# A minibinder on the helices and strands of an ArsR-type domain

The binder covers a surface where helices meet a pair of strands on the HTH arsR-type domain-containing protein from Maritalea. Small residues and aliphatic side chains form the middle of this patch, with several arginines and a tryptophan around it.

Target sequence: MTNERHTTANNSSKNRDKMCVILSALADPVRLSIVEQLAEKGELPVGAISSPHSITAPAISRHLRVLESAGVIERRIDRQWRICSLQTTTIQNVIDWAQGLID

Starting design, a 74-residue minibinder: NKEIIERLRELKVIIKEDFRVYKKPLKAFFKARREANGEDDEERDNQIIFDKEVDVEDILDDIDEIIEELEAEQ

Structure prediction before any mutation:
Amino acid sequence: MTNERHTTANNSSKNRDKMCVILSALADPVRLSIVEQLAEKGELPVGAISSPHSITAPAISRHLRVLESAGVIERRIDRQWRICSLQTTTIQNVIDWAQGLID
Amino acid sequence: NKEIIERLRELKVIIKEDFRVYKKPLKAFFKARREANGEDDEERDNQIIFDKEVDVEDILDDIDEIIEELEAEQ
């Protein structure tokens, strides 16, 4: 009983921390635009990611690093290209979390 | 960690300067390739260059993370 309650509390705190990281990564207009482009196109090379705000290479690198660190996107190397794509399991986790709030 | 941090900062300067010097010849090479192939792929070539610019910045950011870790150990 006590061990199960303690373990459950630890898992809830860990899950909350993880969700906070994901939500923080999404809480930026440029990062949302990147996510929306990847959702629309499926995957994109880094050089093809556009921004409505005319963004520099250092800024894009930082945004992609934040998204990747949160598990929202993944990057892979395909010859000379770095290809970005959504991690849809992470997006599904946000959906499940939000649905749970209103159930 | 001071000596390692100083060398890492020097490495950042070298990487940044090397790409700055290399960028113009790379653009000229892409232009010559487009002319030789009879194709107008300028937007694709611009995307390749921007992709490489982002790669360089990602490497510089990785070095910064290593420096930050080393500073936290002091």
């Amino acid at each position: 009983m006590t061990n199960e309650r303690h373990t459950t509390a630890n898992n809830s705190s860990k899950n909350r921390d993880k969700m906070c990281v994901i939500l923080s990564a999404l809480a930026d207009p440029v990062r949302l635009s990147i996510v929306e482009q990847l959702a629309e196109k499926g995957e994109l090379p880094v050089g093809a990611i556009s921004s409505p705000h005319s963004i520099t290479a250092p800024a894009i690198s930082r945004h992609l690093r934040v998204l990747e660190s949160a598990g929202v996107i993944e990057r892979r190397i395909d010859r000379q290209w770095r290809i970005c794509s959504l991690q849809t399991t992470t997006i599904q986790n946000v959906i499940d979390w939000a649905q749970g709030l209103i159930d | 960690n001071k000596e390692i941090i100083e060398r890492l900062r020097e490495l950042k300067v070298i990487i940044k300067e090397d790409f700055r010097v290399y960028k113009k010849p790379l653009k000229a090479f892409f232009k010559a390739r487009r002319e030789a192939n009879g194709e107008d792929d300028e937007e694709r070539d611009n995307q390749i260059i921007f992709d490489k610019e982002v790669d360089v910045e990602d490497i510089l950011d990785d070095i910064d993370e290593i420096i930050e870790e080393l500073e936290a150990e002091q």

All structures and binding outcomes here are computed estimates, and none has been measured. Each step mutates the working design, the best so far, and is compared with it. Every mutation falls in the binder's second helix.

## The helical face and its arginines

The first step is p.Glu53Met/p.Glu57Lys. Binder Glu53 only grazes target Ala57, while binder Glu57 rests against target Ala57 and Pro58. The predicted loss is large, and the variant cannot be placed reliably. Removing two acids and adding a lysine may suit this arginine-rich surface poorly.

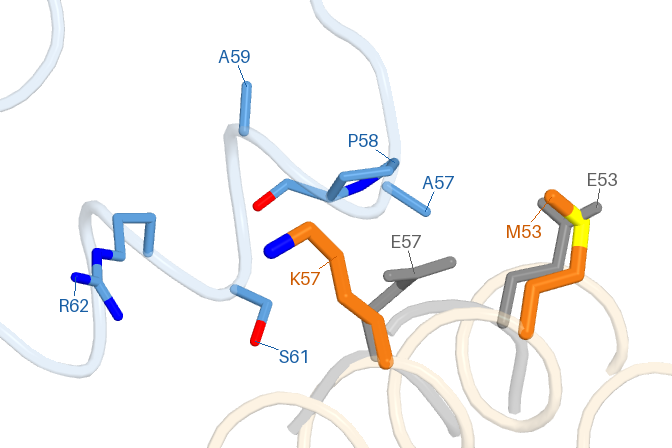
Close-up of p.Glu53Met/p.Glu57Lys on the earlier design's pose near target Ala57 and Pro58, with old side chains gray, new ones orange and target residues blue. These views use one predicted model apiece and draw its polar contacts as dashes; some don't hold up in repeat predictions, and the text doesn't count them.

In p.Arg44Thr/p.Glu53Ile, binder Arg44 has no consistent partner, and Glu53 again offers just its light touch on target Ala57. The pair is predicted to impair binding. The binding mode becomes uncertain, which such sparse contacts do not explain.

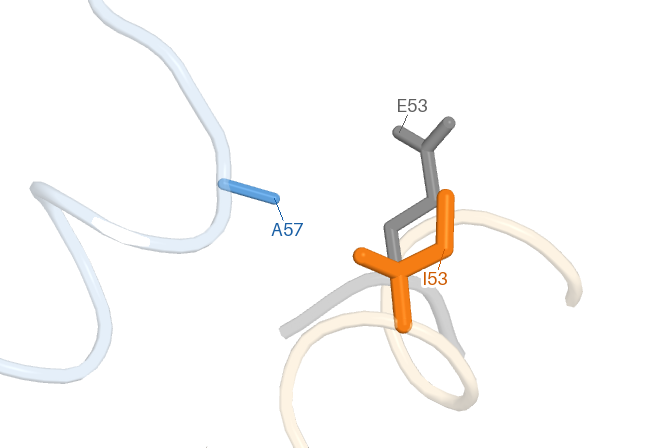
The p.Glu53Ile mutation beside target Ala57.

Next, p.Asp58Glu/p.Asp62Ser alters two acids. Binder Asp58 forms salt bridges with target Arg65, Arg75 and Arg82, plus backbone hydrogen bonds with Ser61 and Arg65; binder Asp62 also pairs with target Arg65. The modelled interaction gets weaker, with no dependable placement. Lengthening one acid and removing the other may disturb this charge network.

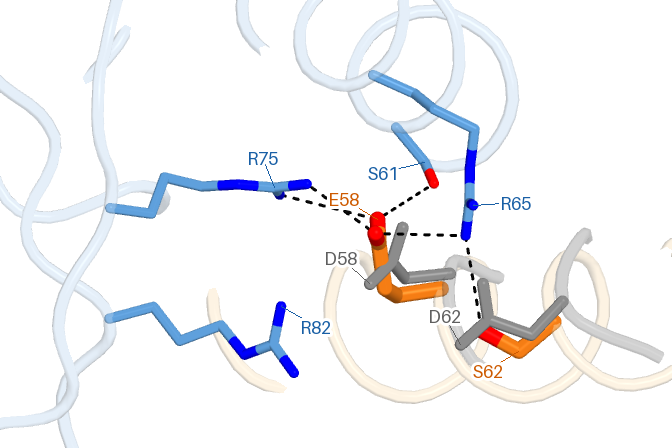
The p.Asp58Glu/p.Asp62Ser mutations with target Ser61, Arg65, Arg75 and Arg82.

The step p.Phe50Arg/p.Glu57Arg/p.Asp61Glu spans much of the interface. Binder Phe50 lies against target Gly47, Thr56, Ala57 and Ile60, Glu57 meets target Ala57 and Pro58, and Asp61 hydrogen-bonds to target Ser61 and touches Arg65. The variant is far inferior by the score and finds no clear orientation. A charge in place of the ring, on largely nonpolar ground, is one plausible cause.

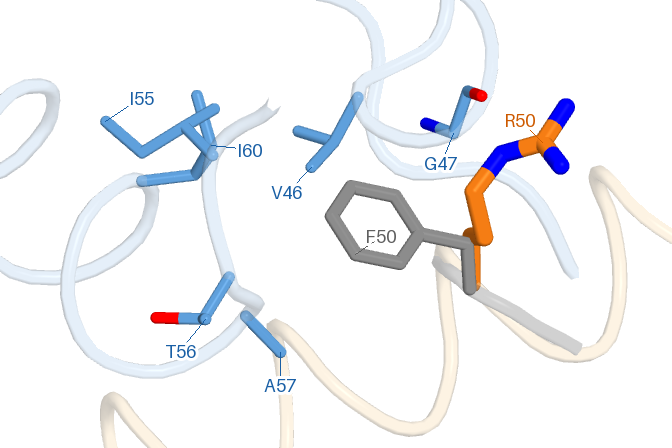
The p.Phe50Arg mutation on the earlier design's pose, near target Gly47, Thr56, Ala57 and Ile60.

With p.Phe50Leu/p.Glu57Thr/p.Asp58Gln, the same ring is replaced, along with the binder's contact to target Pro58 and its acid among the three arginines. Binding is predicted to be much weaker, and the geometry is unresolved. Leucine fills less space and glutamine cannot form salt bridges, but the individual costs cannot be separated.

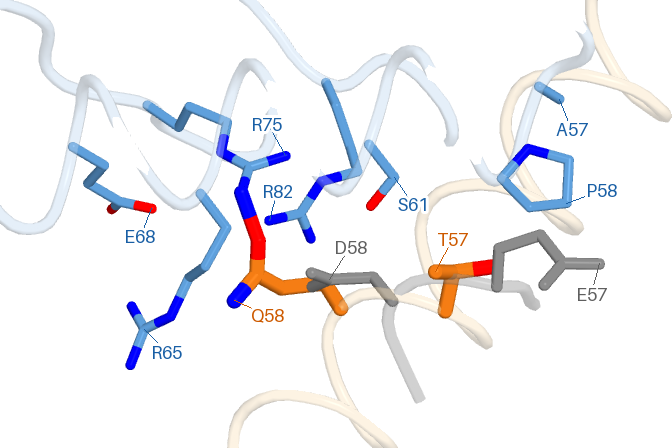
The p.Glu57Thr/p.Asp58Gln mutations with target Ala57, Pro58, Arg65, Arg75 and Arg82.

## The tryptophan edge and the neighbouring backbone

The single mutation p.Ile48Val shortens a binder side chain that leans on target Trp81. Predicted binding is essentially unchanged, and the working design keeps isoleucine. Valine still reaches Trp81, so the missing methyl group seems to matter little.

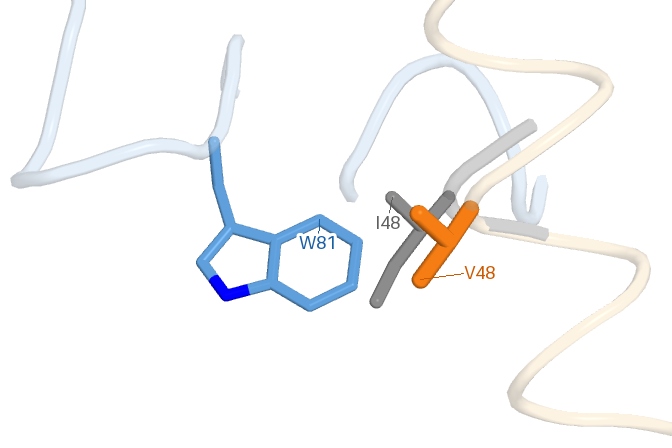
The p.Ile48Val mutation beside target Trp81.

In p.Phe50His/p.Asp51Glu/p.Glu57Arg, binder Phe50 and Glu57 start from the contacts described above. Binder Asp51 hydrogen-bonds to the backbone of target Val46 and Gly47 and touches Trp81. A large predicted loss follows, without a trustworthy complex. A more polar ring, a longer acid and a reversed charge could each contribute.

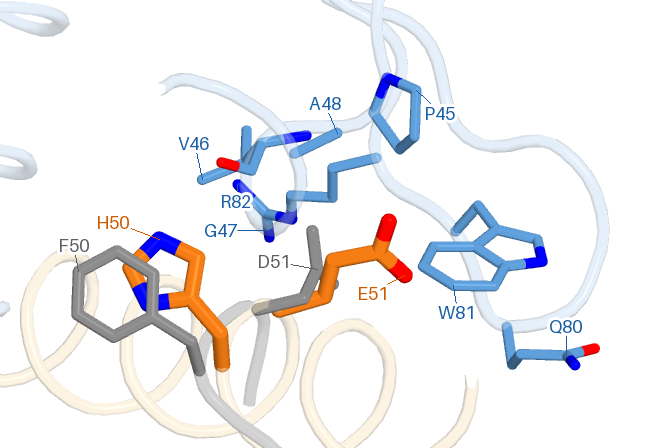
The p.Phe50His/p.Asp51Glu mutations on the earlier design's pose, near target Val46, Gly47 and Trp81.

## The alanine and proline patch

On its own, p.Glu57Gln swaps acid for amide where the binder meets target Ala57 and Pro58. This is predicted to impair binding and leaves the docking in doubt. Glu57 has no salt bridge to lose, so its contacts do not explain the result, though the binder's overall charge might.

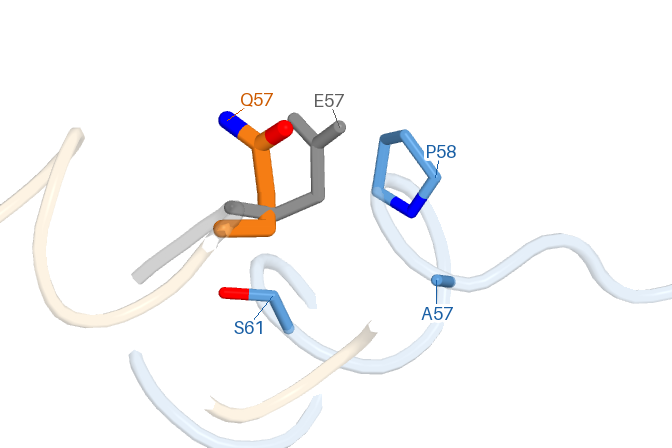
The p.Glu57Gln mutation with target Ala57, Pro58 and Ser61.

The step p.Gln47Tyr/p.Glu57Val changes that position again, together with binder Gln47, which lies against target Gly47 and Ala48. The modelled interaction weakens, and no convincing arrangement emerges. Valine may cover too little of the patch, or tyrosine may fit poorly at its own site.

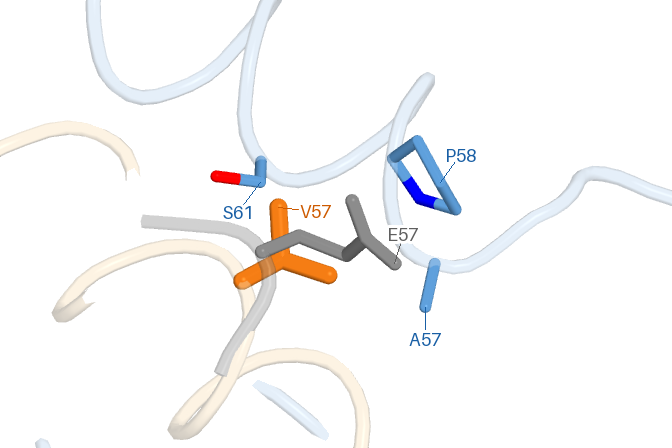
The p.Glu57Val mutation with target Ala57, Pro58 and Ser61.

Then comes p.Asp55Glu/p.Glu57Trp. Binder Asp55 touches target Arg82 and forms a salt bridge with it, while Glu57 still sits on target Ala57 and Pro58. The result is a predicted gain, and this becomes the working design. Binder Glu55 stays against Arg82, and Trp57 lies on the alanine and proline. Binder Glu53 also settles onto target Ala57, and binder Asp58 adds a hydrogen bond to target Ser61. Aromatic faces stack well on proline, which could explain the gain, although tryptophan is not tested alone.

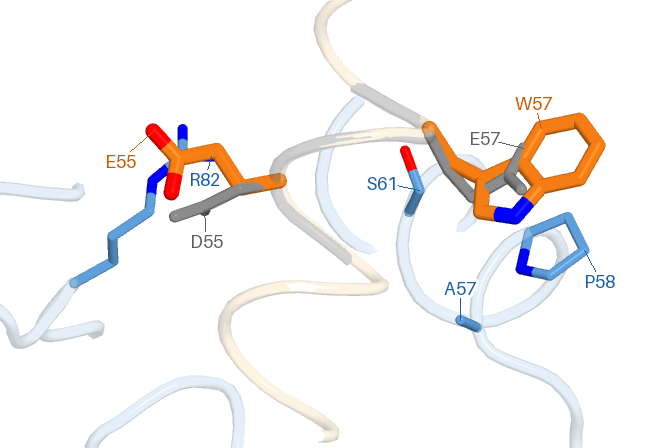
The p.Asp55Glu/p.Glu57Trp mutations with target Ala57, Pro58, Ser61 and Arg82.

## The strands and the central patch

The step p.Ile48Leu/p.Asp51Gln/p.Glu65Asp reaches both ends of the site. Binder Ile48 touches target Trp81, Asp51 bonds to the backbone of target Val46 and Gly47, and Glu65 pairs with target Arg65. The variant is predicted to bind more tightly, and all three mutations carry forward.

Binder Leu48 now reaches target Gln80 as well as Trp81. Binder Gln51 lies against target Val46, Trp81 and Arg82 and hydrogen-bonds to the backbone of Gln80 and Arg82. Binder Asp65 keeps the salt bridge, and Arg44 gains contact with target Trp81. Binder Asp58 loses its backbone bond with target Arg65 and its bridge to Arg82. An amide can both donate and accept hydrogen bonds, so a better fit along the strand may outweigh those losses, but the credit belongs to the set.

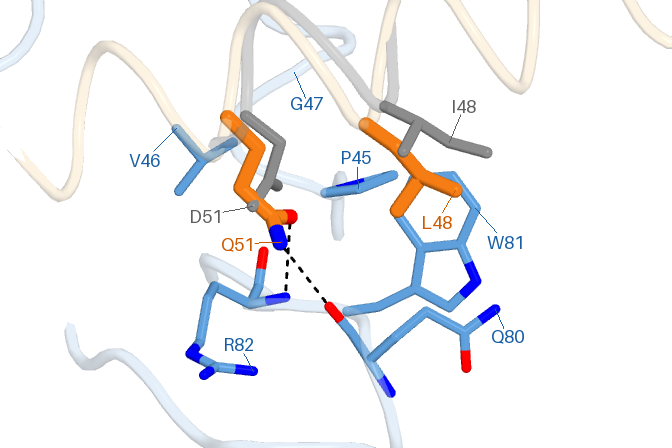
The p.Ile48Leu/p.Asp51Gln mutations with target Val46, Gly47, Gln80, Trp81 and Arg82.

In p.Leu48Asp/p.Val54Gln, binder Leu48 starts against target Gln80 and Trp81, and Val54 nestles among target Val46, Ala57, Ile60 and Ser61. The pair is predicted to impair binding severely, leaving no reliable model of the complex. Polar groups probably pay to shed water at these largely nonpolar sites and gain little in return.

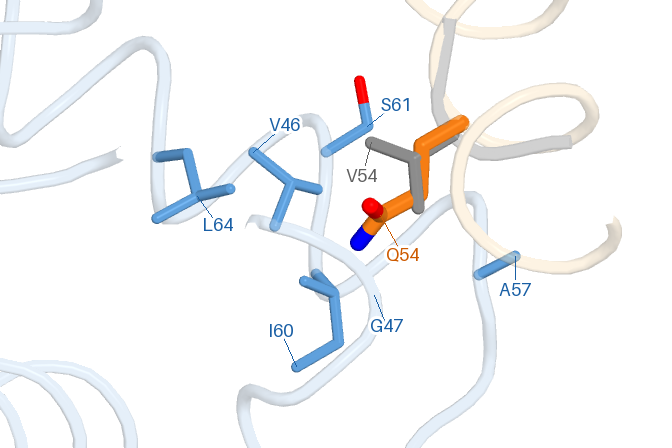
The p.Val54Gln mutation among target Val46, Ala57, Ile60 and Ser61.

Next is p.Phe50Ser/p.Glu55Arg. Binder Phe50 spans target Gly47, Thr56, Ala57 and Ile60, and Glu55 is salt-bridged to target Arg82 in the working design. The modelled interaction gets much weaker. Binder Ser50 merely brushes target Gly47, while Arg55 sets its positive charge next to target Arg82. Lost packing and repulsion probably both contribute.

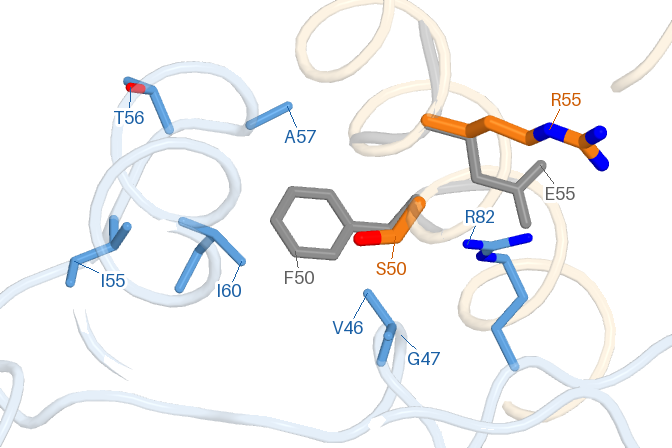
The p.Phe50Ser/p.Glu55Arg mutations with target Gly47, Thr56, Ala57, Ile60 and Arg82.

The step p.Leu48Phe/p.Phe50Tyr/p.Asp65Glu enlarges three binder residues: Leu48 on target Gln80 and Trp81, Phe50 on its usual patch, and Asp65 opposite target Arg65. It is inferior by the score, and the binder shifts. Binder Phe48 has no lasting contact. Tyr50 hydrogen-bonds to the backbone of target Ile55 and keeps Thr56 and Ala57, but leaves Gly47 and Ile60. Binder Glu65 retains its bridge while nearing the like-charged target Glu68. Binder Gln51, Trp57 and Asp58 gain contacts as Arg44 and Gln47 lose theirs, suggesting that the extra bulk displaces the helix from a better fit.

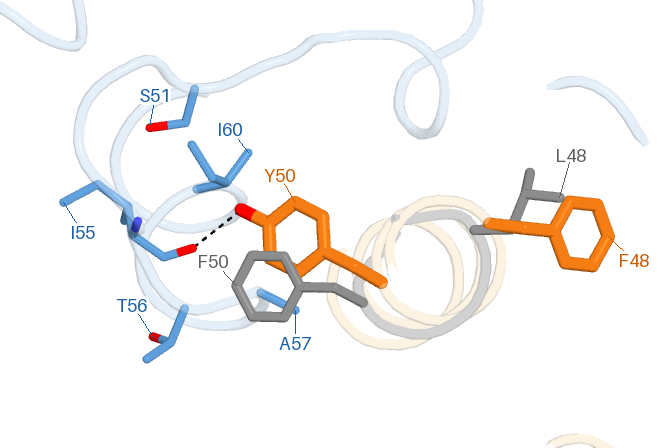
The p.Leu48Phe/p.Phe50Tyr mutations, with the old binder laid onto the new pose, near target Ile55, Thr56, Ala57 and Ile60.

## Beside the arginine side chains

The mutation p.Asp61Phe replaces a binder acid that now touches target Arg65 and forms a salt bridge with it. It is predicted to improve binding greatly and joins the working design. Binder Phe61 lies against target Pro58, Ser61, Arg62 and Arg65, and binder Asp58 regains its backbone bond with Arg65. Covering the proline and the arginines' hydrocarbon stems with a ring appears to be worth more than the ion pair.

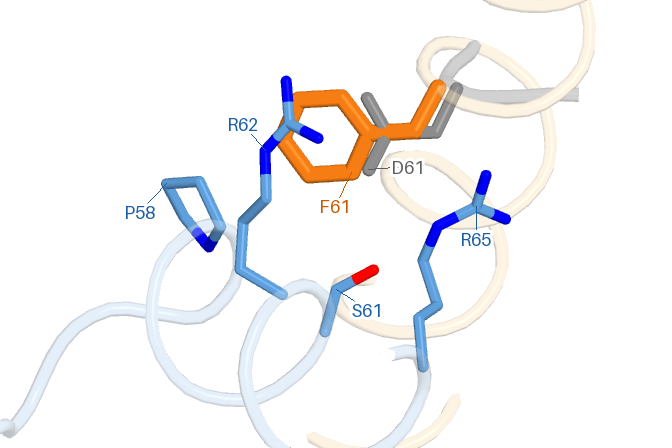
The p.Asp61Phe mutation with target Pro58, Ser61, Arg62 and Arg65.

With p.Glu55Ile, the residue replaced is the binder acid that rests on target Arg82 and pairs with its charge. The modelled interaction is about as strong as before, so Glu55 stays. Isoleucine keeps the contact without the salt bridge, suggesting that packing can suffice here.

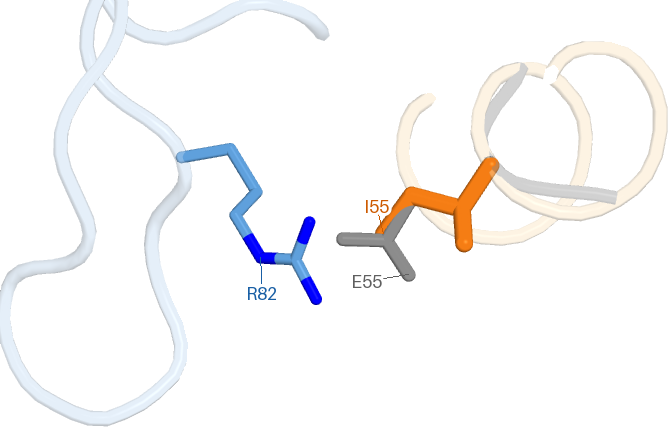
The p.Glu55Ile mutation beside target Arg82.

## The interface as a whole

The best design carries p.Ile48Leu/p.Asp51Gln/p.Asp55Glu/p.Glu57Trp/p.Asp61Phe/p.Glu65Asp. It is predicted to bind far more tightly than the starting design, with a confidently modelled interface.

Final sequence: NKEIIERLRELKVIIKEDFRVYKKPLKAFFKARREANGEDDEERDNQLIFQKEVEVWDILFDIDDIIEELEAEQ

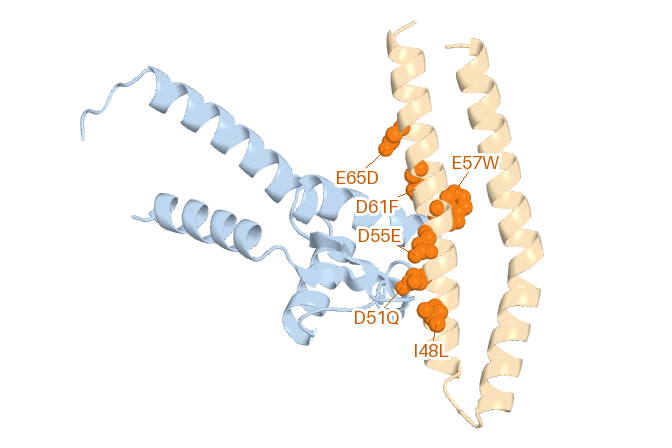
The final complex, with the target pale blue, the binder pale orange and side chains that differ from the start as orange spheres.

The predictions favor a helix with a nonpolar centre, where binder Phe50 and Val54 cover target Val46, Gly47, Ala57 and Ile60. They also favor aromatic rings at binder positions 57 and 61, beside target Pro58, with Phe61 the clearest single gain. Toward the strands, they favor an aliphatic residue at binder position 48 against target Trp81, with Gln51 bonding to the nearby backbone. The best design keeps acids at binder positions 58, 62 and 65, facing target Arg75 and Arg65, while position 55 accepts glutamate or isoleucine.

The predictions discourage added positive charge on this face, polar replacements at binder positions 48, 50 and 54, and extra bulk at 48 and 50, although these warnings all rest on combined mutations.